An arginine on one of the target's helices stood out at this site, with a loop backbone, an aspartate and two aromatic rings of the starting binder gathered around it. The target was a YdeI/OmpD-associated family protein from Bacteroidales, or possibly one domain of it, and the binder was a 63-residue, three-helix miniprotein. Nothing was tested at the bench: the structures and all changes in binding came from computation.

Target sequence: MEVTLLLDIDSREELYRWFVENHGTVGDFWLRVNRAAEDCPGVIRYVDAVEVALCFGWIDSTMKRIDDGKAVQHFTPRRKGCNWCEHNVERCRRLIRRGEMTPAGLAVIPDLDPAHFVFEDWVLAAIRADRKAWKFFRSLPENYRRIKIDRIQHYKHTGRTDYAEKTLQKFISDCHDGRIQPGWSDFGRLENY

Starting binder: MLLTKDELINFFIDAMFEKGLDDDDSFYRAMNAIDAIFEENPEEIDVDEDESFRDFFDVFFEV

Predicted structure:
């Protein structure tokens, strides 16, 4: 896939302004992003780029290396019929509360009511069978629970039962040990917003 | 090797588990990229020859 537009933008605010002017006329773009916890001067944080994209109904897509060997992230408008993971739904809930979501983003978001998320009985029964894991699970923030269970249920719903079981057993083991799995909170942004 | 979308998803998930990339962020990033790769090629892709797939795979797995 050819890199036809590589943006030279390193801040959330500048990217937001770019989207205001361009999201309706540009078909895609590529951007350097920092995925590490450590700040990288001159490179926008990946989570900031994803959040801005969501505000305008866009999504991170594929990646590639360019001439200097550095990776660039592709962004495109969100296509109709694409799956919405609970992590991105939760990001959208937060972005609305912050007043950052635009009409373009609102036009493509799914049902955001967290009460409509279903914790399926087979998952709950498996967790409940380990009493220590169940106690810890019940103590966790509901958005963490939705995000982690969403992927497990997705594997099951798409016929990938072995991946569903493997992921569920790891989740139960971590709950049993009182351990929160990483990679859900967007570096704390999704905690207490 | 010619794979359908579902076969590619399984191929990718197996590679992710082997590399210890079994987290939610890695999974959904991979799913987004595979969706993009299949946007205009609905039947199958050649995992050895498809440029968009090779580009993503190489970055994602640091090859």
């Amino acid at each position: 896939m050819e890199v036809t537009l590589l943006l030279d933008i390193d801040s959330r605010e500048e990217l937001y302004r770019w989207f205001v002017e361009n999201h309706g006329t540009v078909g895609d773009f590529w951007l350097r992003v920092n995925r590490a916890a450590e700040d990288c001067p001159g490179v926008i944080r990946y989570v900031d780029a994803v959040e801005v994209a969501l505000c305008f109904g866009w999504i991170d897509s594929t990646m590639k290396r360019i001439d200097d060997g550095k990776a660039v992230q592709h962004f495109t408008p969100r296509r109709k019929g694409c799956n919405w993971c609970e992590h991105n739904v939760e990001r959208c809930r937060r972005l609305i509360r912050r007043g950052e979501m635009t009409p373009a983003g609102l036009a493509v978001i799914p049902d955001l009511d967290p009460a409509h998320f279903v914790f399926e009985d087979w998952v709950l029964a498996a967790i409940r069978a380990d009493r220590k894991a169940w106690k810890f699970f019940r103590s966790l923030p509901e958005n963490y629970r939705r995000i982690k269970i969403d992927r497990i249920q997705h594997y099951k719903h798409t016929g990938r039962t072995d991946y569903a079981e493997k992921t569920l057993q790891k989740f139960i083991s971590d709950c049993h040990d009182g351990r929160i799995q990483p990679g859900w909170s967007d570096f704390g942004r999704l905690e207490n917003y | 090797m010619l794979l359908t979308k579902d076969e590619l998803i399984n191929f990718f998930i197996d590679a992710m588990f082997e590399k210890g990339l079994d987290d939610d962020d890695s999974f959904y990033r991979a799913m987004n990229a595979i969706d993009a790769i299949f946007e205009e090629n609905p039947e199958e892709i050649d995992v050895d020859e498809d440029e968009s797939f090779r580009d993503f795979f190489d970055v994602f797995f640091e090859v």

That arginine was the target's Arg151, which the binder met with helix 2 and the preceding loop. Helix 2 also reached the target strand around Ile59 and Thr62. Binder helix 1 lay against the target's Tyr155, Arg160 and Tyr163, while helix 3 faced Met1 and the stretch from Thr62 to Arg65. Each variant was built on the current lead and compared with it.

## Variant 1: Ser52 and Asp55

Binder helix 3 received aspartate in place of Ser52 and glutamate in place of Asp55. The serine had hydrogen-bonded to the backbone of the target's Met1, and Asp55 had formed a salt bridge with Lys64.

Predicted affinity rose, and this became the current lead. Both interactions survived, and Asp52 also packed against Met1. That packing or glutamate's longer reach may have helped, but the replacements were not tested separately.

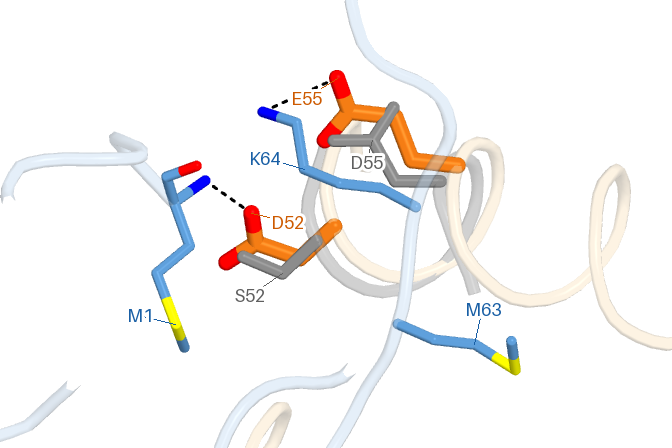
Asp52 and Glu55 near the target's Met1, Met63 and Lys64, with old side chains gray, new ones orange and target residues blue. Only one of the repeated predictions is pictured each time, with dashes for its possible hydrogen bonds; the text goes by what most predictions agree on, which may be fewer bonds.

## Variant 2: Asn10 and Asp23

Next came tyrosine in place of Asn10 and glutamate in place of Asp23. Asn10, on helix 1, had hydrogen-bonded to the target's Arg160 and, through its backbone, to Tyr163. Asp23, in a loop, had only grazed Arg151.

Predicted binding was much weaker. Tyr10 leaned on Arg160 and Tyr163 without either hydrogen bond, while Glu23 stayed peripheral. Losing the compact amide seemed the likelier cause.

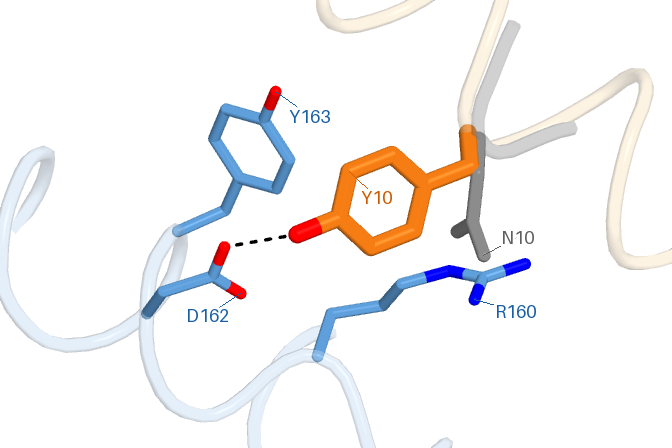
Tyrosine in place of Asn10, beside the target's Arg160, Asp162 and Tyr163.

## Variant 3: Phe27

This variant had isoleucine in place of Phe27, a helix 2 residue that had rested against the target's Arg151, His154 and Tyr155.

Computed binding went down sharply. Ile27 still touched Arg151 and Tyr155 but no longer reached His154. Hydrophobicity alone was evidently insufficient, probably because a short, branched side chain could not cover the surface that a flat ring did.

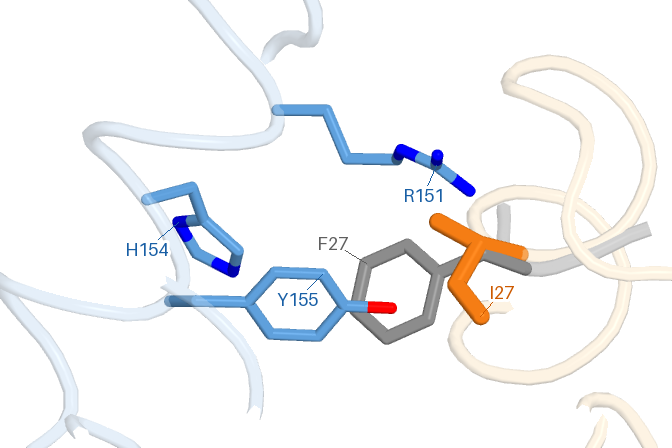
Isoleucine in place of Phe27, with the target's Arg151, His154 and Tyr155.

## Variant 4: Arg29 and Asn32

Helix 2 took tyrosine in place of Arg29 and serine in place of Asn32. Arg29 had packed against the target's Tyr46 and Arg35, despite sharing the latter's charge. Asn32 had touched Ile59 and Ser61 and hydrogen-bonded to Asp60, including its backbone.

Predicted affinity fell steeply. Tyr29 made hydrogen bonds to Arg35 and Gln73 and touched Met63, but Ser32 barely reached the strand. Losing the asparagine's hold plausibly outweighed any relief of charge repulsion, though tyrosine may have carried its own cost.

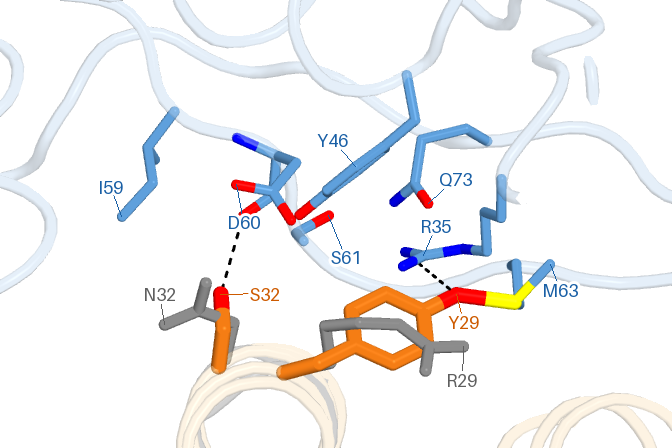
Tyr29 and Ser32 near the target's Arg35, Ile59, Asp60, Ser61 and Gln73.

## Variant 5: Asp35 and Val59

The binder was given glutamine in place of Asp35 and leucine in place of Val59. Asp35, on helix 2, had brushed the target's Arg79. Val59, on helix 3, had sat against Met63, Lys64 and Arg65.

The variant ranked lower. Leu59 kept those neighbours and added Ala71, while Gln35 found no lasting partner. The contacts offered no clear explanation, although removing an acid near Arg79 may have mattered.

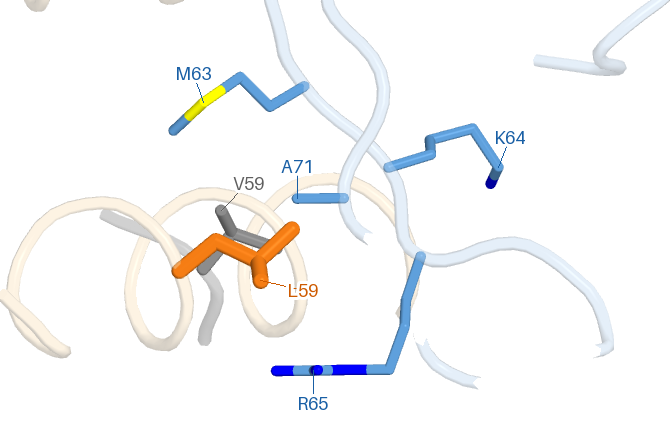
Leucine in place of Val59, among the target's Met63, Lys64, Arg65 and Ala71.

## Variant 6: Val59

Here the only replacement was isoleucine in place of Val59, the binder residue lying on the target's Met63, Lys64 and Arg65.

Predicted affinity held about level, and the current lead stayed. Like leucine, isoleucine extended to Ala71. The site apparently had room for another carbon but offered little reward for it.

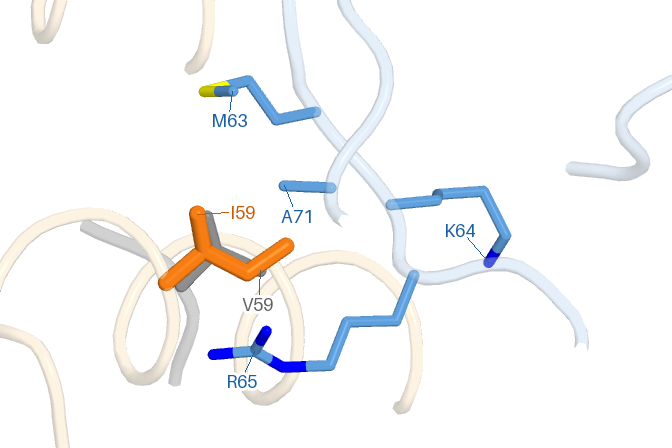
Isoleucine in place of Val59, with the target's Met63, Lys64, Arg65 and Ala71.

## Variant 7: Ala33

With threonine in place of Ala33, the binder changed where helix 2 had packed against the target's Thr62.

A large decrease in predicted affinity followed, even though Thr33 kept that contact, touched Ser61 and hydrogen-bonded to its backbone. The contacts did not explain the loss. Threonine may have crowded a close approach, and its branching generally suits helices less well than alanine.

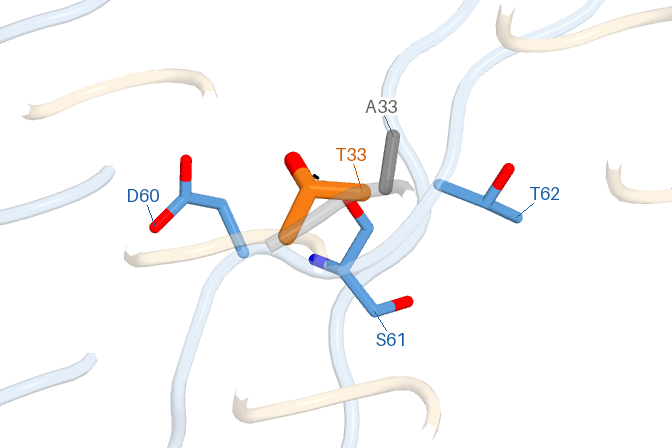
Threonine in place of Ala33, facing the target's Asp60, Ser61 and Thr62.

## Variant 8: Phe17 and Phe27

This variant combined isoleucine in place of Phe17 with tyrosine in place of Phe27. Phe17, on helix 1, had touched the target's Tyr163 and Lys166, and Phe27 had covered Arg151, His154 and Tyr155.

Computed binding hardly moved, so neither was kept. Ile17 retained only Tyr163, whereas Tyr27 preserved the ring's packing and hydrogen-bonded to His154. Both may have been tolerated, or a gain may have masked a loss.

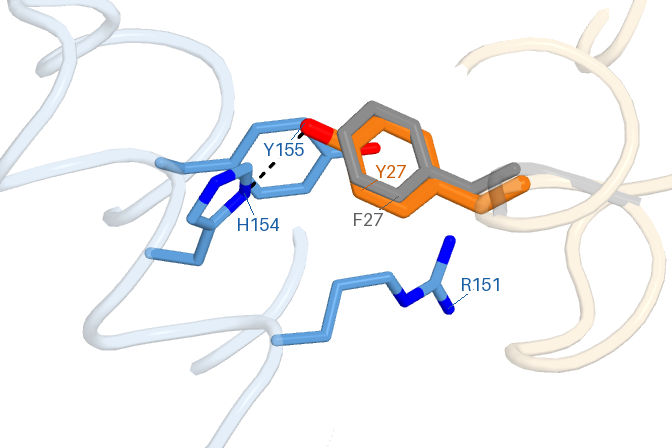
Tyrosine in place of Phe27, beside the target's Arg151, His154 and Tyr155.

## Variant 9: Asp35 and Val63

The replacements were alanine in place of Asp35 and glutamine in place of Val63. The binder's Asp35 had lightly touched the target's Arg79, and the backbone of its terminal Val63 had hydrogen-bonded to Arg65.

Predicted binding was weaker. Neither new residue held a steady contact, though the binder's Glu62 gained a salt bridge to Arg65. The lost backbone bond could have been responsible, but this variant also shared the removal of Asp35 with variant 5.

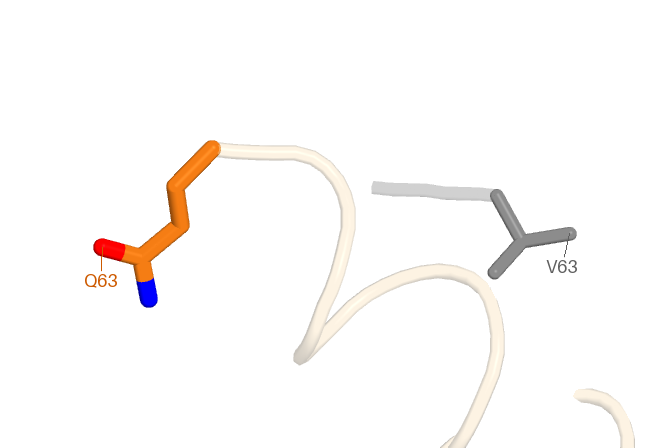
Glutamine in place of Val63, with the old binder laid onto the new pose and no target residue close enough to draw.

## Variant 10: Ala36

Helix 2 carried glutamate in place of Ala36, which had only skimmed the target's Met1, Ser61, Thr62 and Arg79.

The variant ranked about the same and was not adopted. Glu36 packed against Met1, Ser61, Thr62 and His74, hydrogen-bonding to Ser61, His74 and the Thr62 backbone. Stripping water from the carboxylate may have cost as much as those bonds returned.

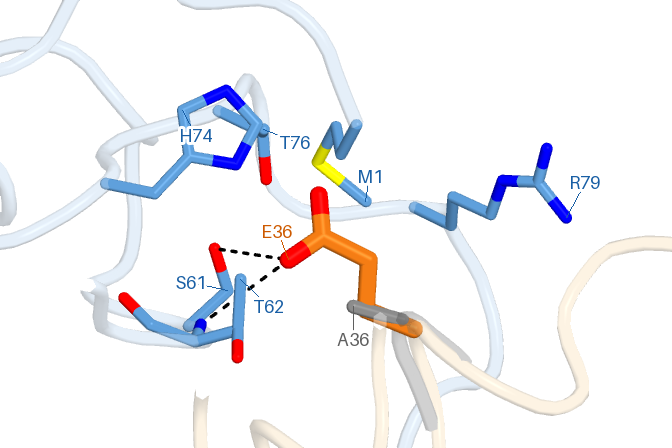
Glutamate in place of Ala36, near the target's Met1, Ser61, Thr62 and His74.

## Variant 11: Phe17 and Asp52

Lysine in place of Phe17 came together with glutamate in place of Asp52. The binder's ring had rested on the target's Tyr163 and Lys166, and the aspartate had held Met1.

Predicted affinity dropped a long way, and the binder could not be placed reliably enough to read contacts. Lys17 might have repelled Lys166, or Glu52 might have been too long for the backbone bond to Met1.

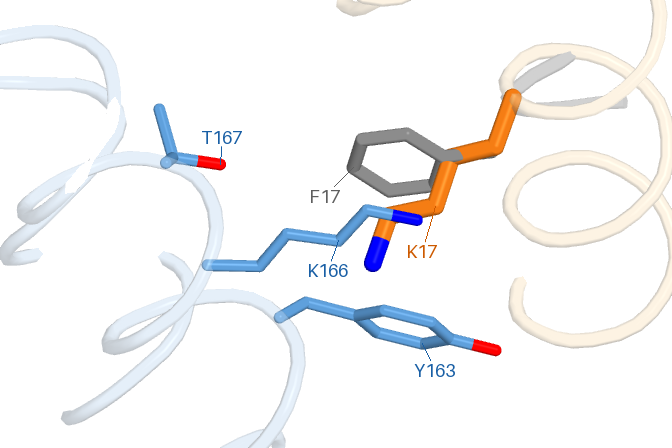
Lysine in place of Phe17, laid onto the earlier design's pose near the target's Tyr163, Lys166 and Thr167.

## Variant 12: Asp52 and Glu55

Helix 3 had alanine in place of Asp52 and leucine in place of Glu55. These acids had supplied the hydrogen bond to the target's Met1 and the salt bridge to Lys64.

Computed binding went far down, with no trustworthy bound arrangement. Neither new side chain could form such polar interactions, which suggested that at least one of them helped anchor the helix.

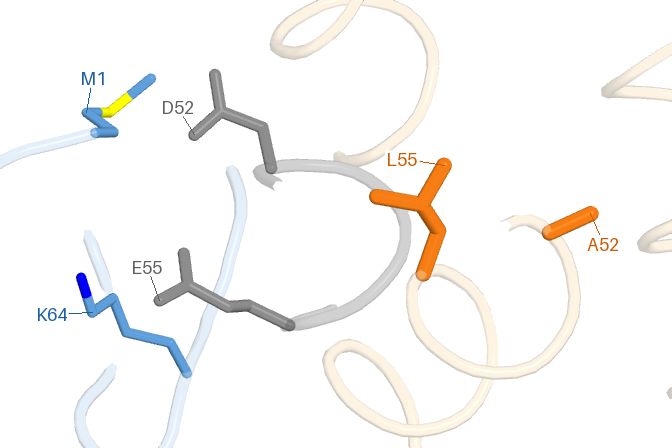
Ala52 and Leu55, laid onto the earlier design's pose beside the target's Met1 and Lys64.

## Variant 13: Tyr28

The single replacement was tryptophan in place of Tyr28. On binder helix 2, the tyrosine had packed against the target's Cys85 and Arg151 and hydrogen-bonded to Asp150.

Predicted affinity increased, making this the current lead. Trp28 gave up the Asp150 bond but kept both packing partners and added His154. The broader ring probably covered this patch well enough to outweigh the missing hydroxyl.

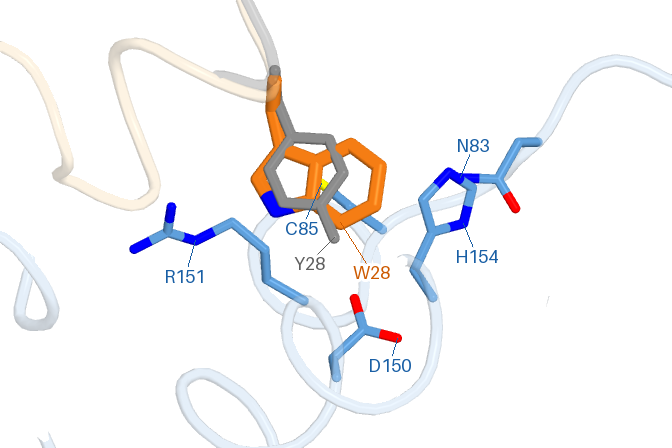
Tryptophan in place of Tyr28, with the target's Cys85, Asp150, Arg151 and His154.

## Variant 14: Phe17 and Arg29

The binder received aspartate in place of Phe17 and glutamate in place of Arg29. Phe17 had lain against the target's Tyr163 and Lys166, and Arg29 against Arg35 and Tyr46.

Predicted binding weakened, despite salt bridges from Asp17 to Lys166 and from Glu29 to Arg35. Glu29 also hydrogen-bonded to Tyr46. However, the binder's Asn10 and Asp14 each lost a contact with Tyr163, hinting that helix 1 sat less well without a hydrophobic residue at 17.

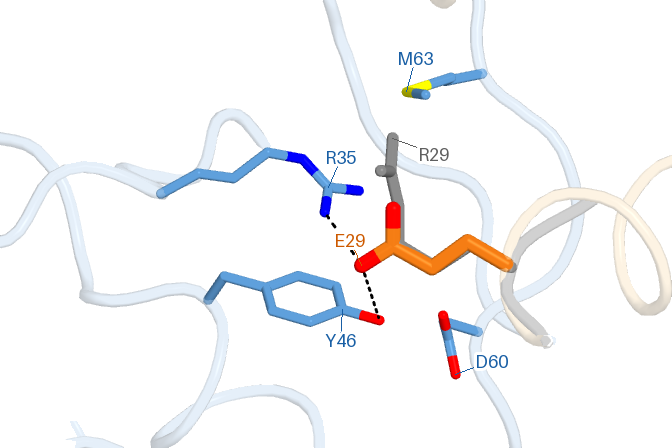
Glutamate in place of Arg29, near the target's Arg35 and Tyr46.

## Variant 15: Asp25 and Val63

This variant paired histidine in place of Asp25 with isoleucine in place of Val63. The binder's Asp25, on helix 2, had formed a salt bridge with the target's Arg35, and Val63 had made its backbone bond to Arg65.

Predicted affinity was essentially unchanged, leaving the current lead in place. His25 packed on Tyr46 instead, and Ile63 kept the backbone bond. The salt bridge, which had come and gone in earlier variants, looked dispensable.

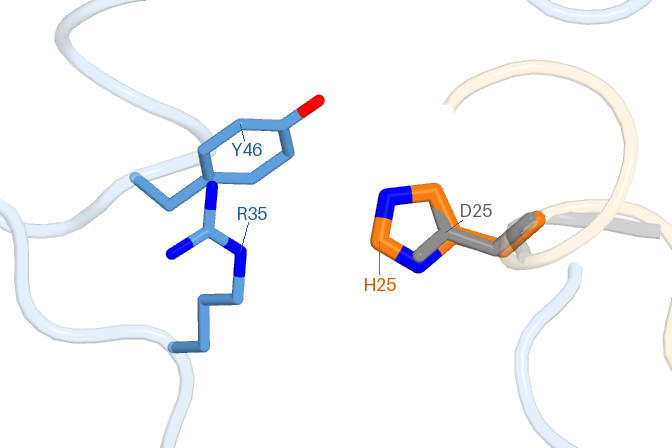
Histidine in place of Asp25, with the target's Arg35 and Tyr46.

## Variant 16: Phe27 and Trp28

Helix 2 took aspartate in place of Phe27 and leucine in place of Trp28. Between them, the rings had covered the target's Cys85, Arg151, His154 and Tyr155.

This design ranked lower. Asp27 touched Arg151 and hydrogen-bonded to Tyr155, while Leu28 reached only Cys85. Neither met His154, consistent with this patch preferring broad aromatic surfaces.

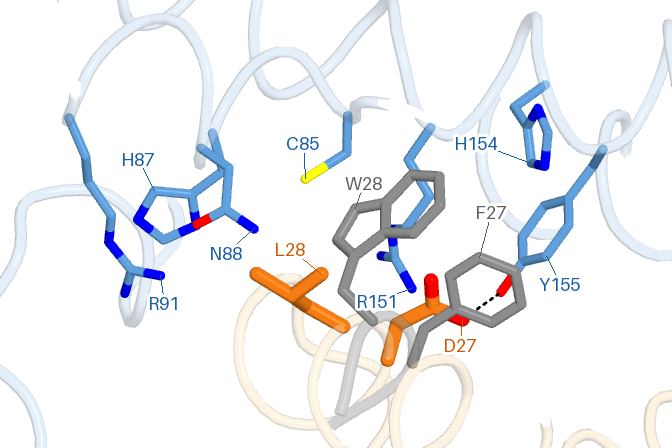
Asp27 and Leu28 near the target's Cys85, Arg151, His154 and Tyr155.

## Variant 17: Asp23 and Asp25

The binder had threonine in place of Asp23 and serine in place of Asp25. The former aspartate had grazed the target's Arg151, and the latter had paired with Arg35.

Computed binding stayed much as it was, and neither replacement was carried forward. Thr23 still brushed Arg151, and Ser25 only skimmed Gly183. Both acids appeared to contribute little, although a new salt bridge from the binder's Asp22 to Arg151 may have compensated.

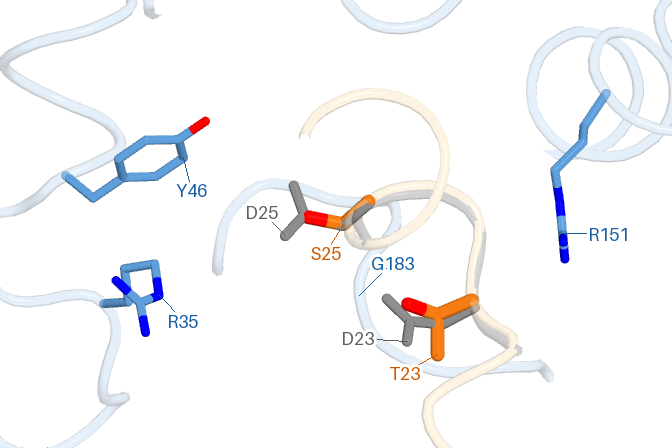
Thr23 and Ser25 near the target's Arg35, Tyr46, Arg151 and Gly183.

## What the target wanted

The best design was variant 13, carrying Trp28, Asp52 and Glu55. Its predicted binding was far stronger than the starting binder's, and its interface was modelled with confidence.

Final binder: MLLTKDELINFFIDAMFEKGLDDDDSFWRAMNAIDAIFEENPEEIDVDEDEDFREFFDVFFEV

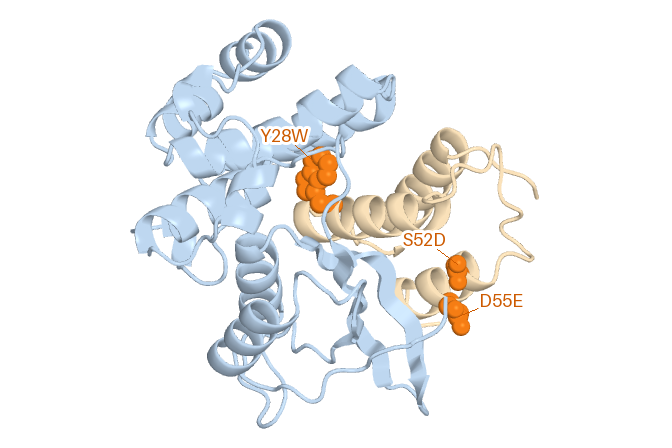
The final complex, with the target pale blue, the binder pale orange and the changed side chains as orange spheres.

The predictions favored aromatic rings around the target's Arg151 and His154: phenylalanine, or perhaps tyrosine, at binder position 27 and tryptophan at 28. They also favored alanine at 33 against Thr62, and Asp52 with Glu55 facing Met1 and Lys64. Valine or isoleucine served at 59. The binder's Asp6 and Asp24 formed salt bridges with Arg160 and with Lys148 and Arg151, respectively, but were never varied.

Paired replacements gave less certain support for the binder's hydrogen-bonding asparagines at 10 and 32, a hydrophobic residue at 17 and an acid at 35. Positions 23, 25 and 36 looked more permissive. The changes to avoid, by these predictions, were losing the ring at 27, putting threonine at 33 and removing both acids at 52 and 55. Extra hydrogen bonds or salt bridges alone were no reliable guide to stronger predicted binding.